The target is an acyltransferase from a Gammaproteobacteria bacterium.

Target sequence: MLGVTGESMHVETRQSNQDAILKLLSAAQNQVAIISRHLDPTIFNNAKFIDHASEFIRRTKASNIRILVHDTDLIVKNNHRILTLSQRVSSKIQIRTICNDYTQFNQSYLIADSTGYIHNLKSDLYDAEVNFNDPDKSKEMMETFKNIWELSQQEAEVRRLCI

Starting nanobody, numbered sequentially along the chain: QVQLVESGGGLVQAGGSLRLSCAASGIKVHVNITAWYRQDPGKQRALVARIMPFSLTSYDDSVKGRFTISRDNAKNTVHLQMNSLKPEDTAVYYCNAHEGRSRTDYWGQGTQVTVSS

Modelled complex:
Amino acid sequence: MLGVTGESMHVETRQSNQDAILKLLSAAQNQVAIISRHLDPTIFNNAKFIDHASEFIRRTKASNIRILVHDTDLIVKNNHRILTLSQRVSSKIQIRTICNDYTQFNQSYLIADSTGYIHNLKSDLYDAEVNFNDPDKSKEMMETFKNIWELSQQEAEVRRLCI
Amino acid sequence: QVQLVESGGGLVQAGGSLRLSCAASGIKVHVNITAWYRQDPGKQRALVARIMPFSLTSYDDSVKGRFTISRDNAKNTVHLQMNSLKPEDTAVYYCNAHEGRSRTDYWGQGTQVTVSS
């Protein structure tokens, strides 16, 4: 490790959250992981985000976006553009409902590679911690995401995990 | 094999503090749910504090503001800082880890906490 970690920043508006998310997407090379309650449409269901996501998934052969959400019904009812995009490029953009073990999870994350992240402590607020260069924490967060990702697929397929 | 080893219990005066530690092996504390439970004689174990992935914590109402659960991912340990202790906090405290992949709960052998008035 180079021993250099970027400075953590606080953001607190819709616009500053979106700006940070777009910057993280622009810097990402291979993996973007998202945890959200329902993919806030003002941030994620607009042309700017969709264009950046489309550009990202073409950036490398390995580029992919994995999304864990609590409420898929709202995404479907609102015709969320990320759902349409994921259906066209299903190997590159995947969405899963978070498994029941974590339904009390009231935080949101976007994690870019093992590089940076945005972390909202409460899903109903735009208060977030952003760090564009924290490799150790981002790697740890990505490892944690992958564990929940696998649990969430297993639950959807077997149903027994929900009981 | 998964092993959880508690330490830090003992006898303390009311108003005092104790720090419980749980050293884990065979299971990663940062990707699984870990918790502290207490058991009173003749009763079932009751949840005291839980720490989940991404450091999401929750507490029983009786200990909020007095107890803090935390973990040290590098040392693979979970801690319970117990402040402003009361005689009713007297119990055996158990470390628990729930491994999501296997849906298995692992338990330590417990550590006694005794708070004298």
């Amino acid at each position: 490790m180079l021993g250099v970690t970027g400075e953590s920043m606080h953001v607190e508006t819709r616009q500053s959250n979106q700006d940070a998310i777009l910057k993280l997407l622009s810097a990402a090379q291979n993996q973007v992981a998202i945890i959200s309650r329902h993919l806030d449409p003002t941030i994620f269901n607009n042309a700017k985000f969709i264009d950046h996501a489309s550009e990202f998934i073409r950036r490398t052969k390995a580029s992919n976006i994995r999304i864990l959400v609590h409420d898929t019904d709202l995404i479907v009812k609102n015709n969320h553009r990320i759902l349409t995009l994921s259906q066209r490029v299903s190997s590159k953009i995947q969405i899963r409902t978070i498994c029941n073990d974590y339904t009390q999870f009231n935080q949101s994350y976007l994690i870019a590679d093992s590089t940076g992240y945005i972390h909202n402590l409460k899903s109903d607020l735009y208060d977030a911690e952003v760090n564009f260069n924290d490799p150790d924490k981002s790697k740890e967060m990505m490892e944690t995401f992958k564990n929940i990702w696998e649990l969430s697929q297993q639950e959807a397929e077997v149903r027994r995990l929900c009981i | 094999q998964v092993q959880l080893v508690e330490s830090g219990g003992g006898l303390v005066q009311a108003g005092g503090s104790l720090r419980l530690s749980c050293a884990a092996s065979g299971i990663k504390v940062h990707v699984n749910i870990t918790a502290w439970y207490r058991q009173d004689p003749g009763k079932q174990r009751a949840l005291v504090a839980r720490i989940m992935p991404f450091s999401l914590t929750s507490y029983d109402d009786s200990v909020k503001g007095r107890f803090t659960i935390s973990r040290d991912n590098a040392k693979n340990t979970v801690h319970l800082q117990m402040n402003s202790l009361k005689p009713e906090d007297t119990a055996v405290y158990y470390c628990n880890a729930h491994e999501g992949r296997s849906r298995t709960d692992y338990w330590g052998q417990g550590t006694q906490v005794t708070v004298s008035s």

All structures and outcomes here are computed predictions, and real binding may differ.

The first variant, Met52Leu/Leu56Pro/Gly100Pro, was predicted to bind much more tightly than the starting nanobody. In CDR3, Gly100 had only grazed the target's Leu151, whereas Pro100 lay against Asn147, Glu150 and Leu151 and made a backbone hydrogen bond to Gln154. In CDR2, Leu52 met the target's Asp101 and Tyr102 instead of Gln104, and Pro56 reached Tyr102 as well as Phe105. The nanobody shifted, and its His30 and Asn32 gained hydrogen bonds to the target's Glu140 and Asn147. The prolines may have stiffened the loops in a suitable shape, though their effects were not separated here. This variant became the reference.

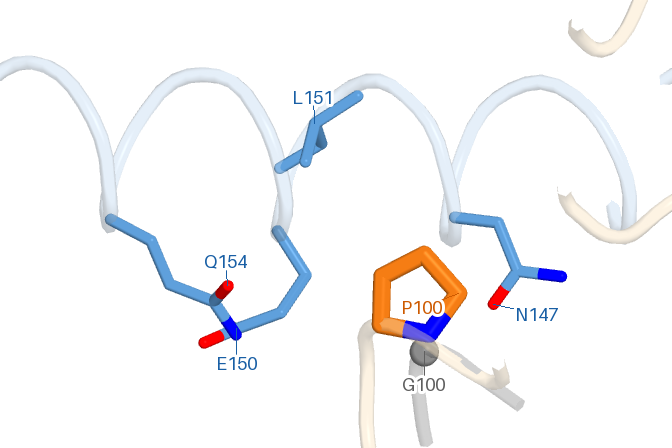
Gly100Pro beside target Asn147, Glu150, Leu151 and Gln154, with the old residue in gray, the new one in orange and the target in blue. These views use one predicted model apiece and draw its polar contacts as dashes; the discussion ignores those that don't recur across predictions.

With Leu52Asn/Arg101Tyr/Arg103Ser, the modelled interaction got much weaker, and the nanobody could not be placed reliably. In the reference, Arg103 formed salt bridges with the target's Glu150 and Glu157, while the binder's Arg101 lay along target Lys146, Asn147 and Glu150. Removing positive charge near these glutamates probably hurt, as might making position 52 polar beside the target's Tyr102.

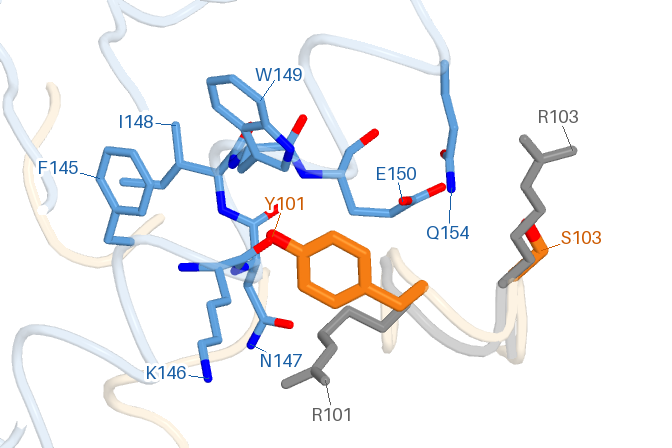
Arg101Tyr and Arg103Ser, overlaid on the reference pose near target Lys146, Asn147, Glu150 and Gln154.

Pro100Met alone was predicted to impair binding severely. Methionine kept the contact with the target's Leu151 but lost those with Asn147 and Glu150, along with the backbone hydrogen bond to Gln154. The nanobody moved, and its His30 and Asn32 lost their hydrogen bonds too. Proline's compact ring and restricted backbone therefore seemed to help position more than CDR3.

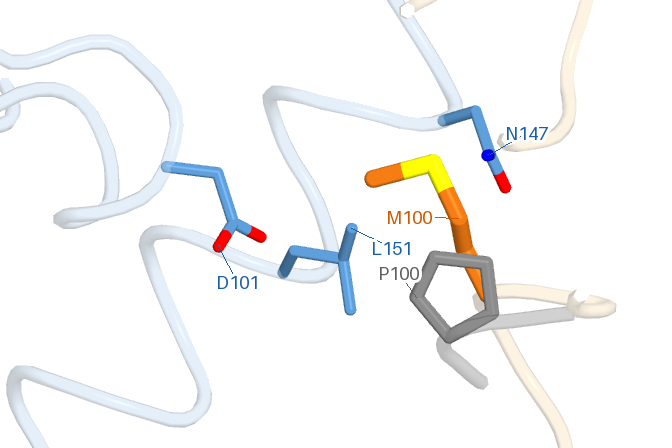
Pro100Met with target Asp101, Asn147 and Leu151.

The Asp105Asn variant was predicted to bind far more weakly. The binder's Asp105, in CDR3, had no consistent contact with the target, yet swapping its carboxylate for an amide left no dependable binding pose. The contacts did not explain this, although the charge may have supported the loop's shape.

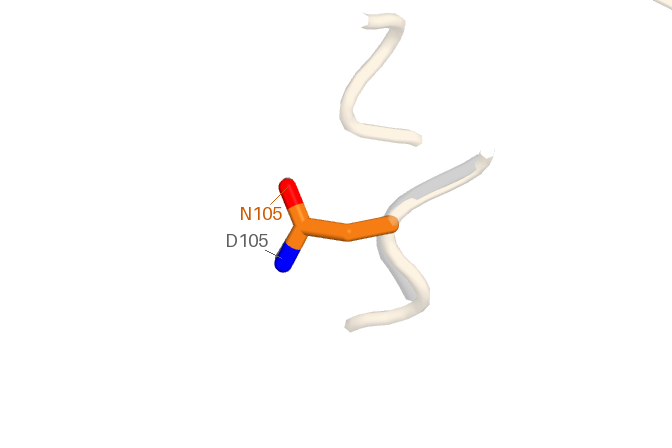
Asp105Asn, overlaid on the reference pose, with no target residue near enough to draw.

Val31Asn/Asn32Tyr/Leu52Phe greatly weakened the modelled interaction and left the nanobody's placement uncertain. Val31 had rested on the target's Thr144, and both its backbone and the neighbouring Asn32 had hydrogen-bonded to target Asn147. Aromatic rings may have been too bulky at 32 and at 52, which faced the target's Asp101 and Tyr102, but no single mutation could be blamed.

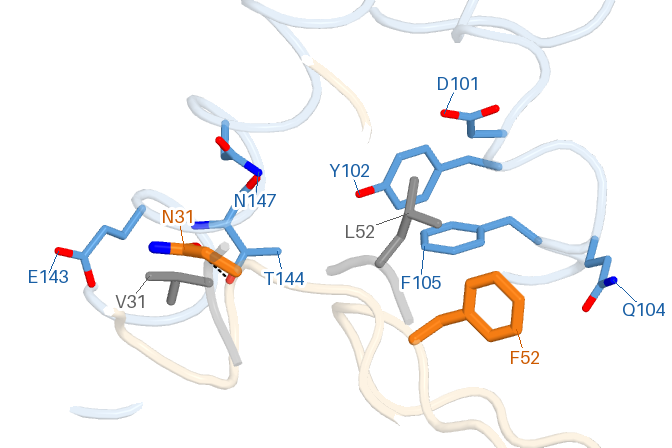
Val31Asn and Leu52Phe with target Asp101, Tyr102, Thr144 and Asn147.

Ser55Asp/Pro100Ala/Ser102Thr was predicted to impair binding. Binder positions 55 and 102 made no lasting target contact before or after. Ala100 preserved the backbone hydrogen bond to the target's Gln154 and the packing against Glu150 and Leu151, but no longer reached Asn147, and the binder's Arg101 came away from target Glu150. Alanine appeared to mimic proline better than methionine had, though the accompanying mutations blurred the comparison.

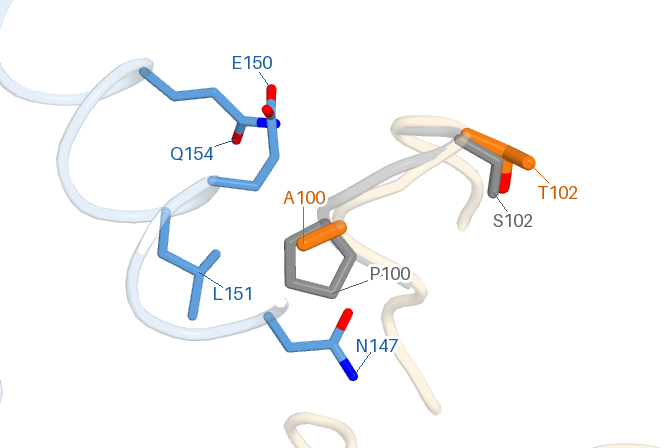
Pro100Ala and Ser102Thr near target Asn147, Glu150, Leu151 and Gln154.

For Leu52Ile/Pro56Leu/Pro100Gly, predicted binding was much weaker, and no trustworthy pose emerged. Both prolines reverted to their starting residues, removing the rings that had met the target's Tyr102 and Phe105 on one side and its helix around Leu151 on the other. Looser loops were a plausible cause, but the β-branched isoleucine at 52 may also have contributed.

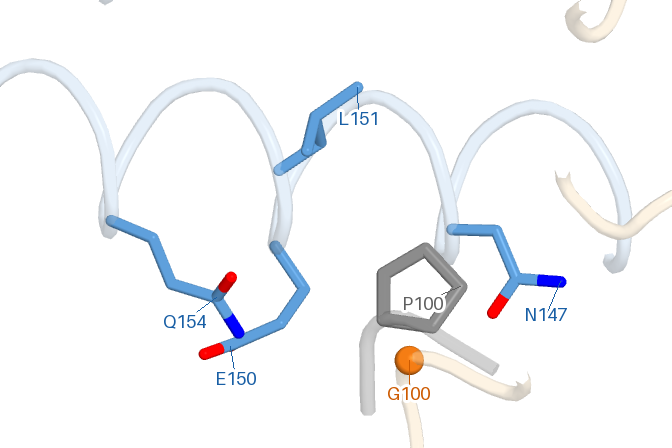
Pro100Gly, overlaid on the reference pose beside target Asn147, Glu150, Leu151 and Gln154.

His98Tyr was predicted to improve binding. Histidine at this CDR3 position had found no steady partner on the target, whereas tyrosine hydrogen-bonded to Gln154, the target residue already held by the backbone of Pro100. The longer side chain presumably bridged a gap that histidine could not, outweighing a lost contact between the binder's Arg101 and the target's Glu150. The mutation was carried into the reference.

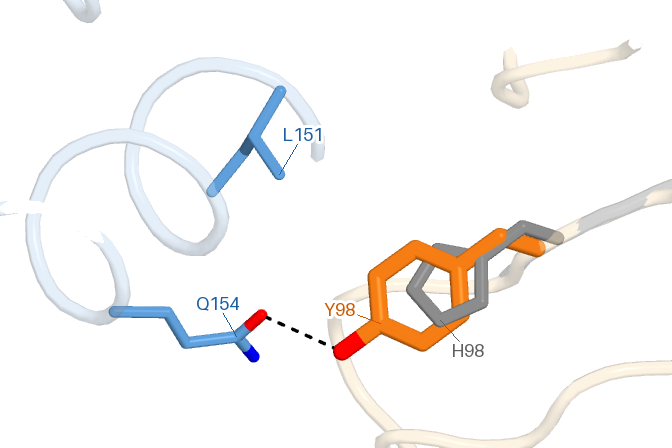
His98Tyr with target Leu151 and Gln154.

The modelled interaction got much weaker with Pro53Ile. Isoleucine in this CDR2 position kept the backbone hydrogen bond to the target's Tyr102 and the contact with Ile148, and touched Asn147 in place of Thr144. So modest an exchange did not account for the loss, which suggested that proline mattered for the shape of the turn.

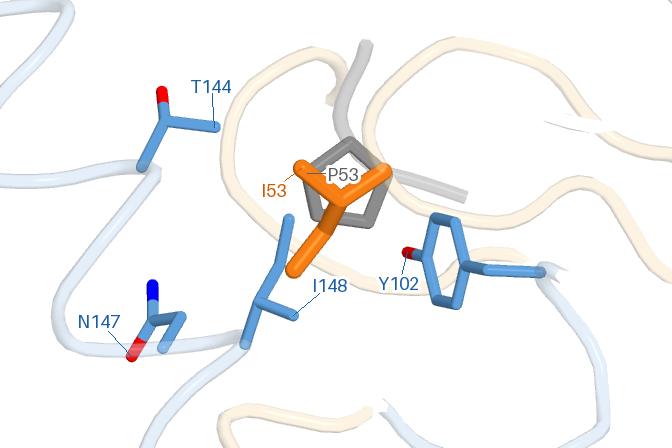
Pro53Ile among target Tyr102, Thr144, Asn147 and Ile148.

The Lys28Asn/Arg50Leu/Phe54Leu variant was predicted to bind more weakly. It removed the salt bridges from the binder's Lys28 to target Glu143 and from its Arg50 to target Asp101, and the unchanged Arg103 also lost its bridges to target Glu150 and Glu157. Leu54 stayed in the target pocket formed by Phe105, Tyr109, Thr144 and Ile148, but fell short of Ile35, which phenylalanine had reached. Lost charge pairing on this acidic surface was a likely cause.

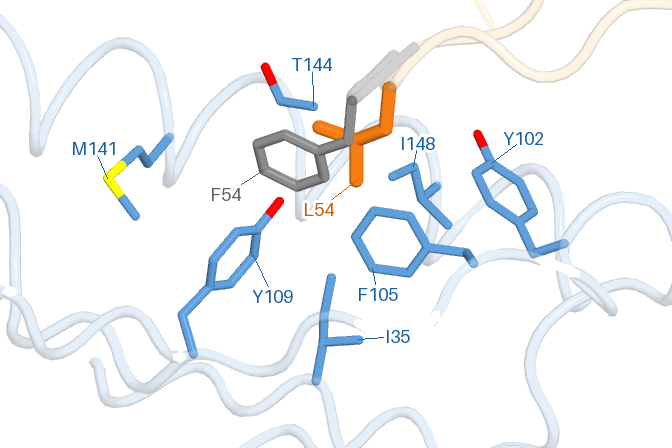
Phe54Leu with target Ile35, Phe105, Tyr109, Thr144 and Ile148.

Tyr98Phe, which removed only a hydroxyl, made the modelled interaction weaker. Phenylalanine could not hydrogen-bond to the target's Gln154 and merely brushed Leu151. The binder's Pro100 also lost its bond to Gln154, and both Pro100 and Arg103 lost interactions with target Glu150. Tyrosine's advantage thus seemed to come from its hydroxyl, which may have steadied the surrounding loop.

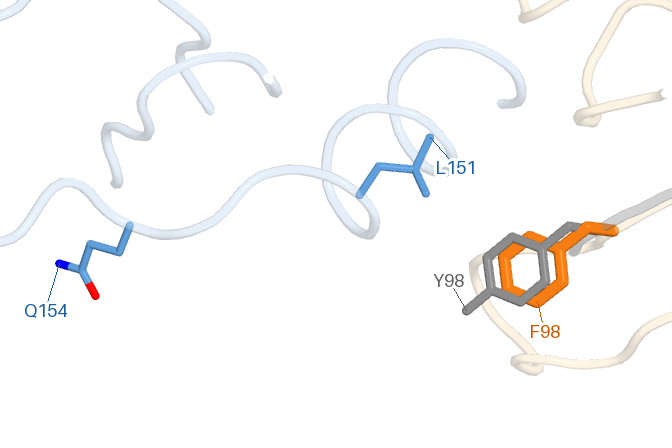
Tyr98Phe beside target Leu151 and Gln154.

His30Tyr, in CDR1, was predicted to impair binding greatly. Histidine had both packed against and hydrogen-bonded to the target's Glu140. Tyrosine kept the packing but bonded to target Glu143 instead, already the partner of the binder's Lys28. The shorter histidine may have suited Glu140 better, though the switch did not fully explain so large an effect.

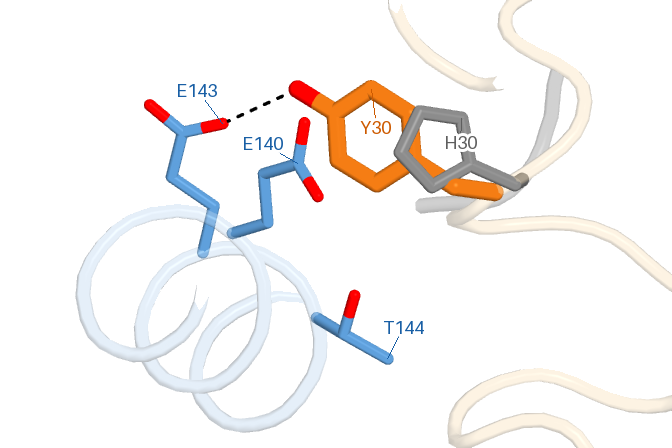
His30Tyr near target Glu140, Glu143 and Thr144.

With Ile33Val/Phe54Leu/Arg101Gln, the nanobody was predicted to bind more tightly. Val33 kept isoleucine's contact with the target's Leu151, Leu54 again occupied the pocket without reaching target Ile35, and the binder's Val31 gained a contact with target Glu143. Gln101 remained against the target's Lys146 and now hydrogen-bonded to Asn147. A neutral amide may have suited the nearby lysine better than arginine did, but no mutation was isolated. Leu54 was evidently tolerated, pointing to Lys28Asn or Arg50Leu as the likelier source of the earlier loss. This variant became the reference.

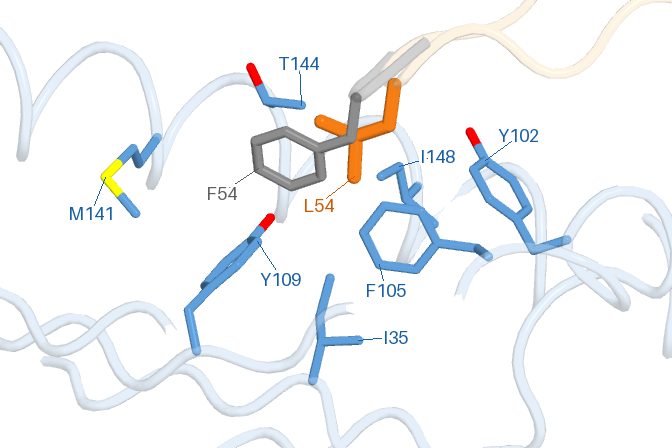
Phe54Leu surrounded by target Ile35, Tyr102, Phe105, Tyr109, Met141, Thr144 and Ile148.

Pro56Ile/Ser58Lys/Gln101Arg left predicted binding about the same and was not kept. Ile56 touched the target's Phe105 in addition to Tyr102, and Lys58 formed a salt bridge with target Asp101, where serine had only skimmed Ile163. The restored Arg101 gave up the hydrogen bond to the target's Asn147 and brought positive charge close to Lys146. Gains and losses may have cancelled, or each may have been small. Proline at 56 was not indispensable in this combination.

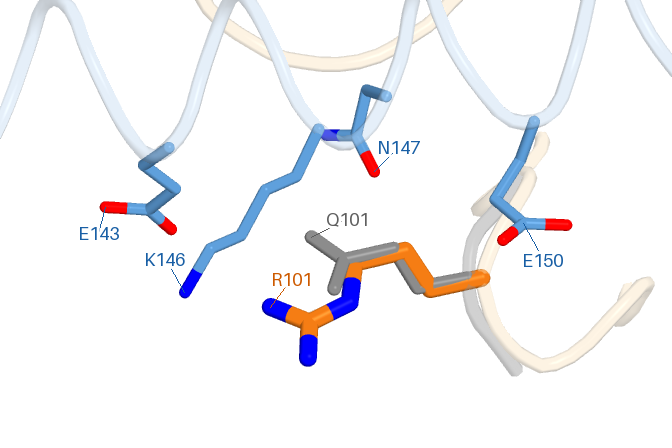
Gln101Arg with target Glu143, Lys146, Asn147 and Glu150.

Gln101Gly made no appreciable difference to the modelled interaction, and the reference stood. Glycine lost the packing against the target's Lys146 and the hydrogen bond to Asn147, retaining only glancing contact with Asn147 and Glu150. Glutamine's contacts therefore seemed to be worth little. If position 101 had contributed to the earlier gain, removing arginine was the more plausible reason.

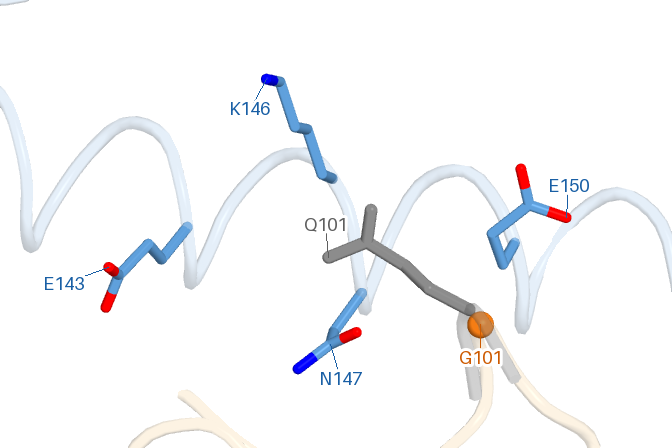
Gln101Gly beside target Glu143, Lys146, Asn147 and Glu150.

The Leu54Gln variant was predicted to bind more weakly. Glutamine touched the same target residues, Phe105, Tyr109, Thr144 and Ile148, and even added a hydrogen bond to Tyr109. That bond probably failed to repay the cost of stripping water from an amide in a largely hydrophobic pocket.

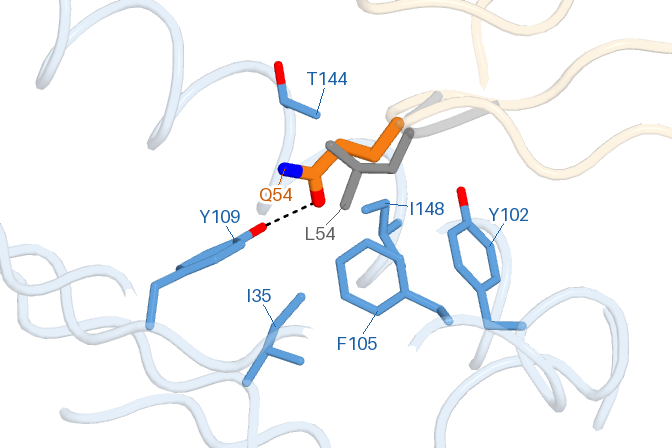
Leu54Gln among target Phe105, Tyr109, Thr144 and Ile148.

After Leu54Tyr, predicted binding was essentially unchanged, so leucine stayed. Tyrosine also hydrogen-bonded to the target's Tyr109, while keeping the pocket contacts and adding Tyr102. Since glutamine and tyrosine bonded to the same partner but fared differently, the pocket appeared to reward mainly nonpolar bulk, whether aliphatic or aromatic.

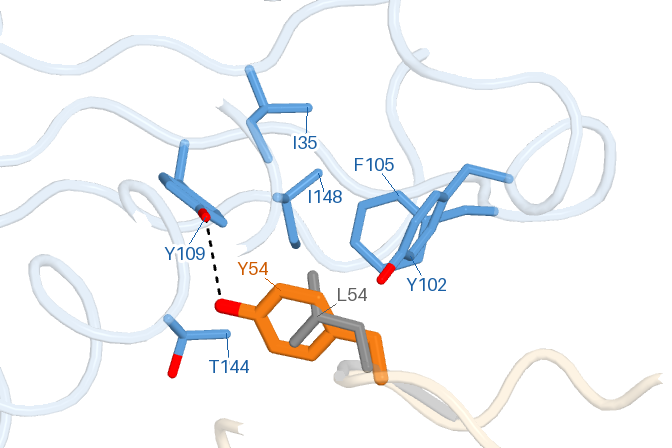
Leu54Tyr with target Tyr102, Phe105, Tyr109, Thr144 and Ile148.

Lys28Tyr/Arg50Tyr/Pro53Val made the modelled interaction far weaker. Tyr28 lost the salt bridge to the target's Glu143 and found no replacement. Arg50, which in this reference hydrogen-bonded to the backbone of target Leu161, gave way to a tyrosine that bonded to target Asp101. Val53 kept proline's contacts and added target Thr144, but the binder's His30 and Val31 lost packing against the helix. The result echoed earlier losses involving these positions without showing which mattered most.

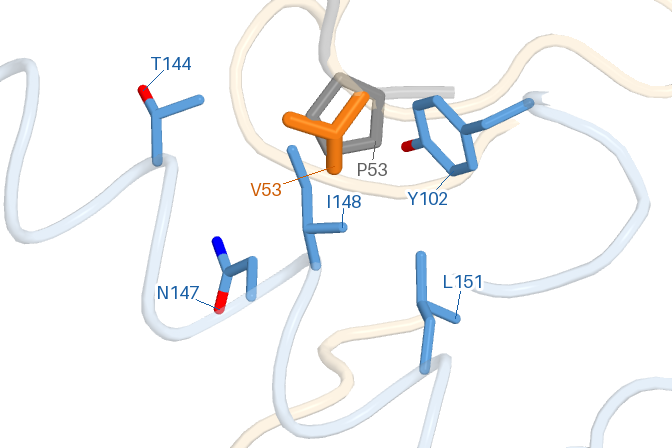
Pro53Val near target Tyr102, Thr144, Asn147, Ile148 and Leu151.

The best design overall carried Ile33Val/Met52Leu/Phe54Leu/Leu56Pro/His98Tyr/Gly100Pro/Arg101Gln. It was predicted to bind far more tightly than the starting nanobody, with a confidently modelled interface.

Final sequence: QVQLVESGGGLVQAGGSLRLSCAASGIKVHVNVTAWYRQDPGKQRALVARILPLSPTSYDDSVKGRFTISRDNAKNTVHLQMNSLKPEDTAVYYCNAYEPQSRTDYWGQGTQVTVSS

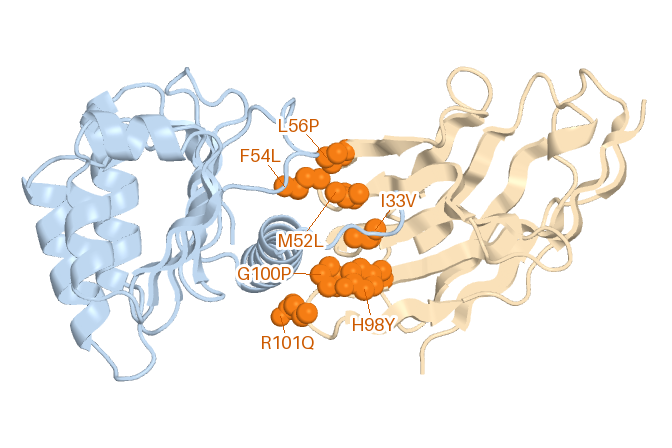
The final complex, with the target in pale blue, the binder in pale orange and side chains that differ from the start as orange spheres.

The predictions favored a binder that followed the target's helical face from Glu140 to Glu157, with nonpolar residues in the middle and polar ones at both ends. At one end, the binder's Pro100 lay against the helix and, together with the Tyr98 hydroxyl, held target Gln154, while Arg103 paired with target Glu150 and Glu157. At the other, the binder's His30 and Lys28 engaged target Glu140 and Glu143, with its Val31 and Asn32 bonding to target Asn147. Between them, CDR2 did best with proline at 53 and a sizeable hydrophobic side chain at 54, where leucine and tyrosine served about equally, while its Leu52 and Pro56 covered target Tyr102. Single mutations supported the choices at 30, 53, 54, 98 and 100; the case for Lys28, Arg50 and Arg103 rested on combined changes. Binder position 101 accepted glutamine or glycine alike.

The predictions argued against replacing the binder's Pro53 or Pro100, putting tyrosine at 30, burying an amide at 54, dropping the hydroxyl at 98, stripping the positive charges that faced acidic target residues, or changing its Asp105 to asparagine despite the lack of steady target contact. An added hydrogen bond did not by itself ensure stronger predicted binding.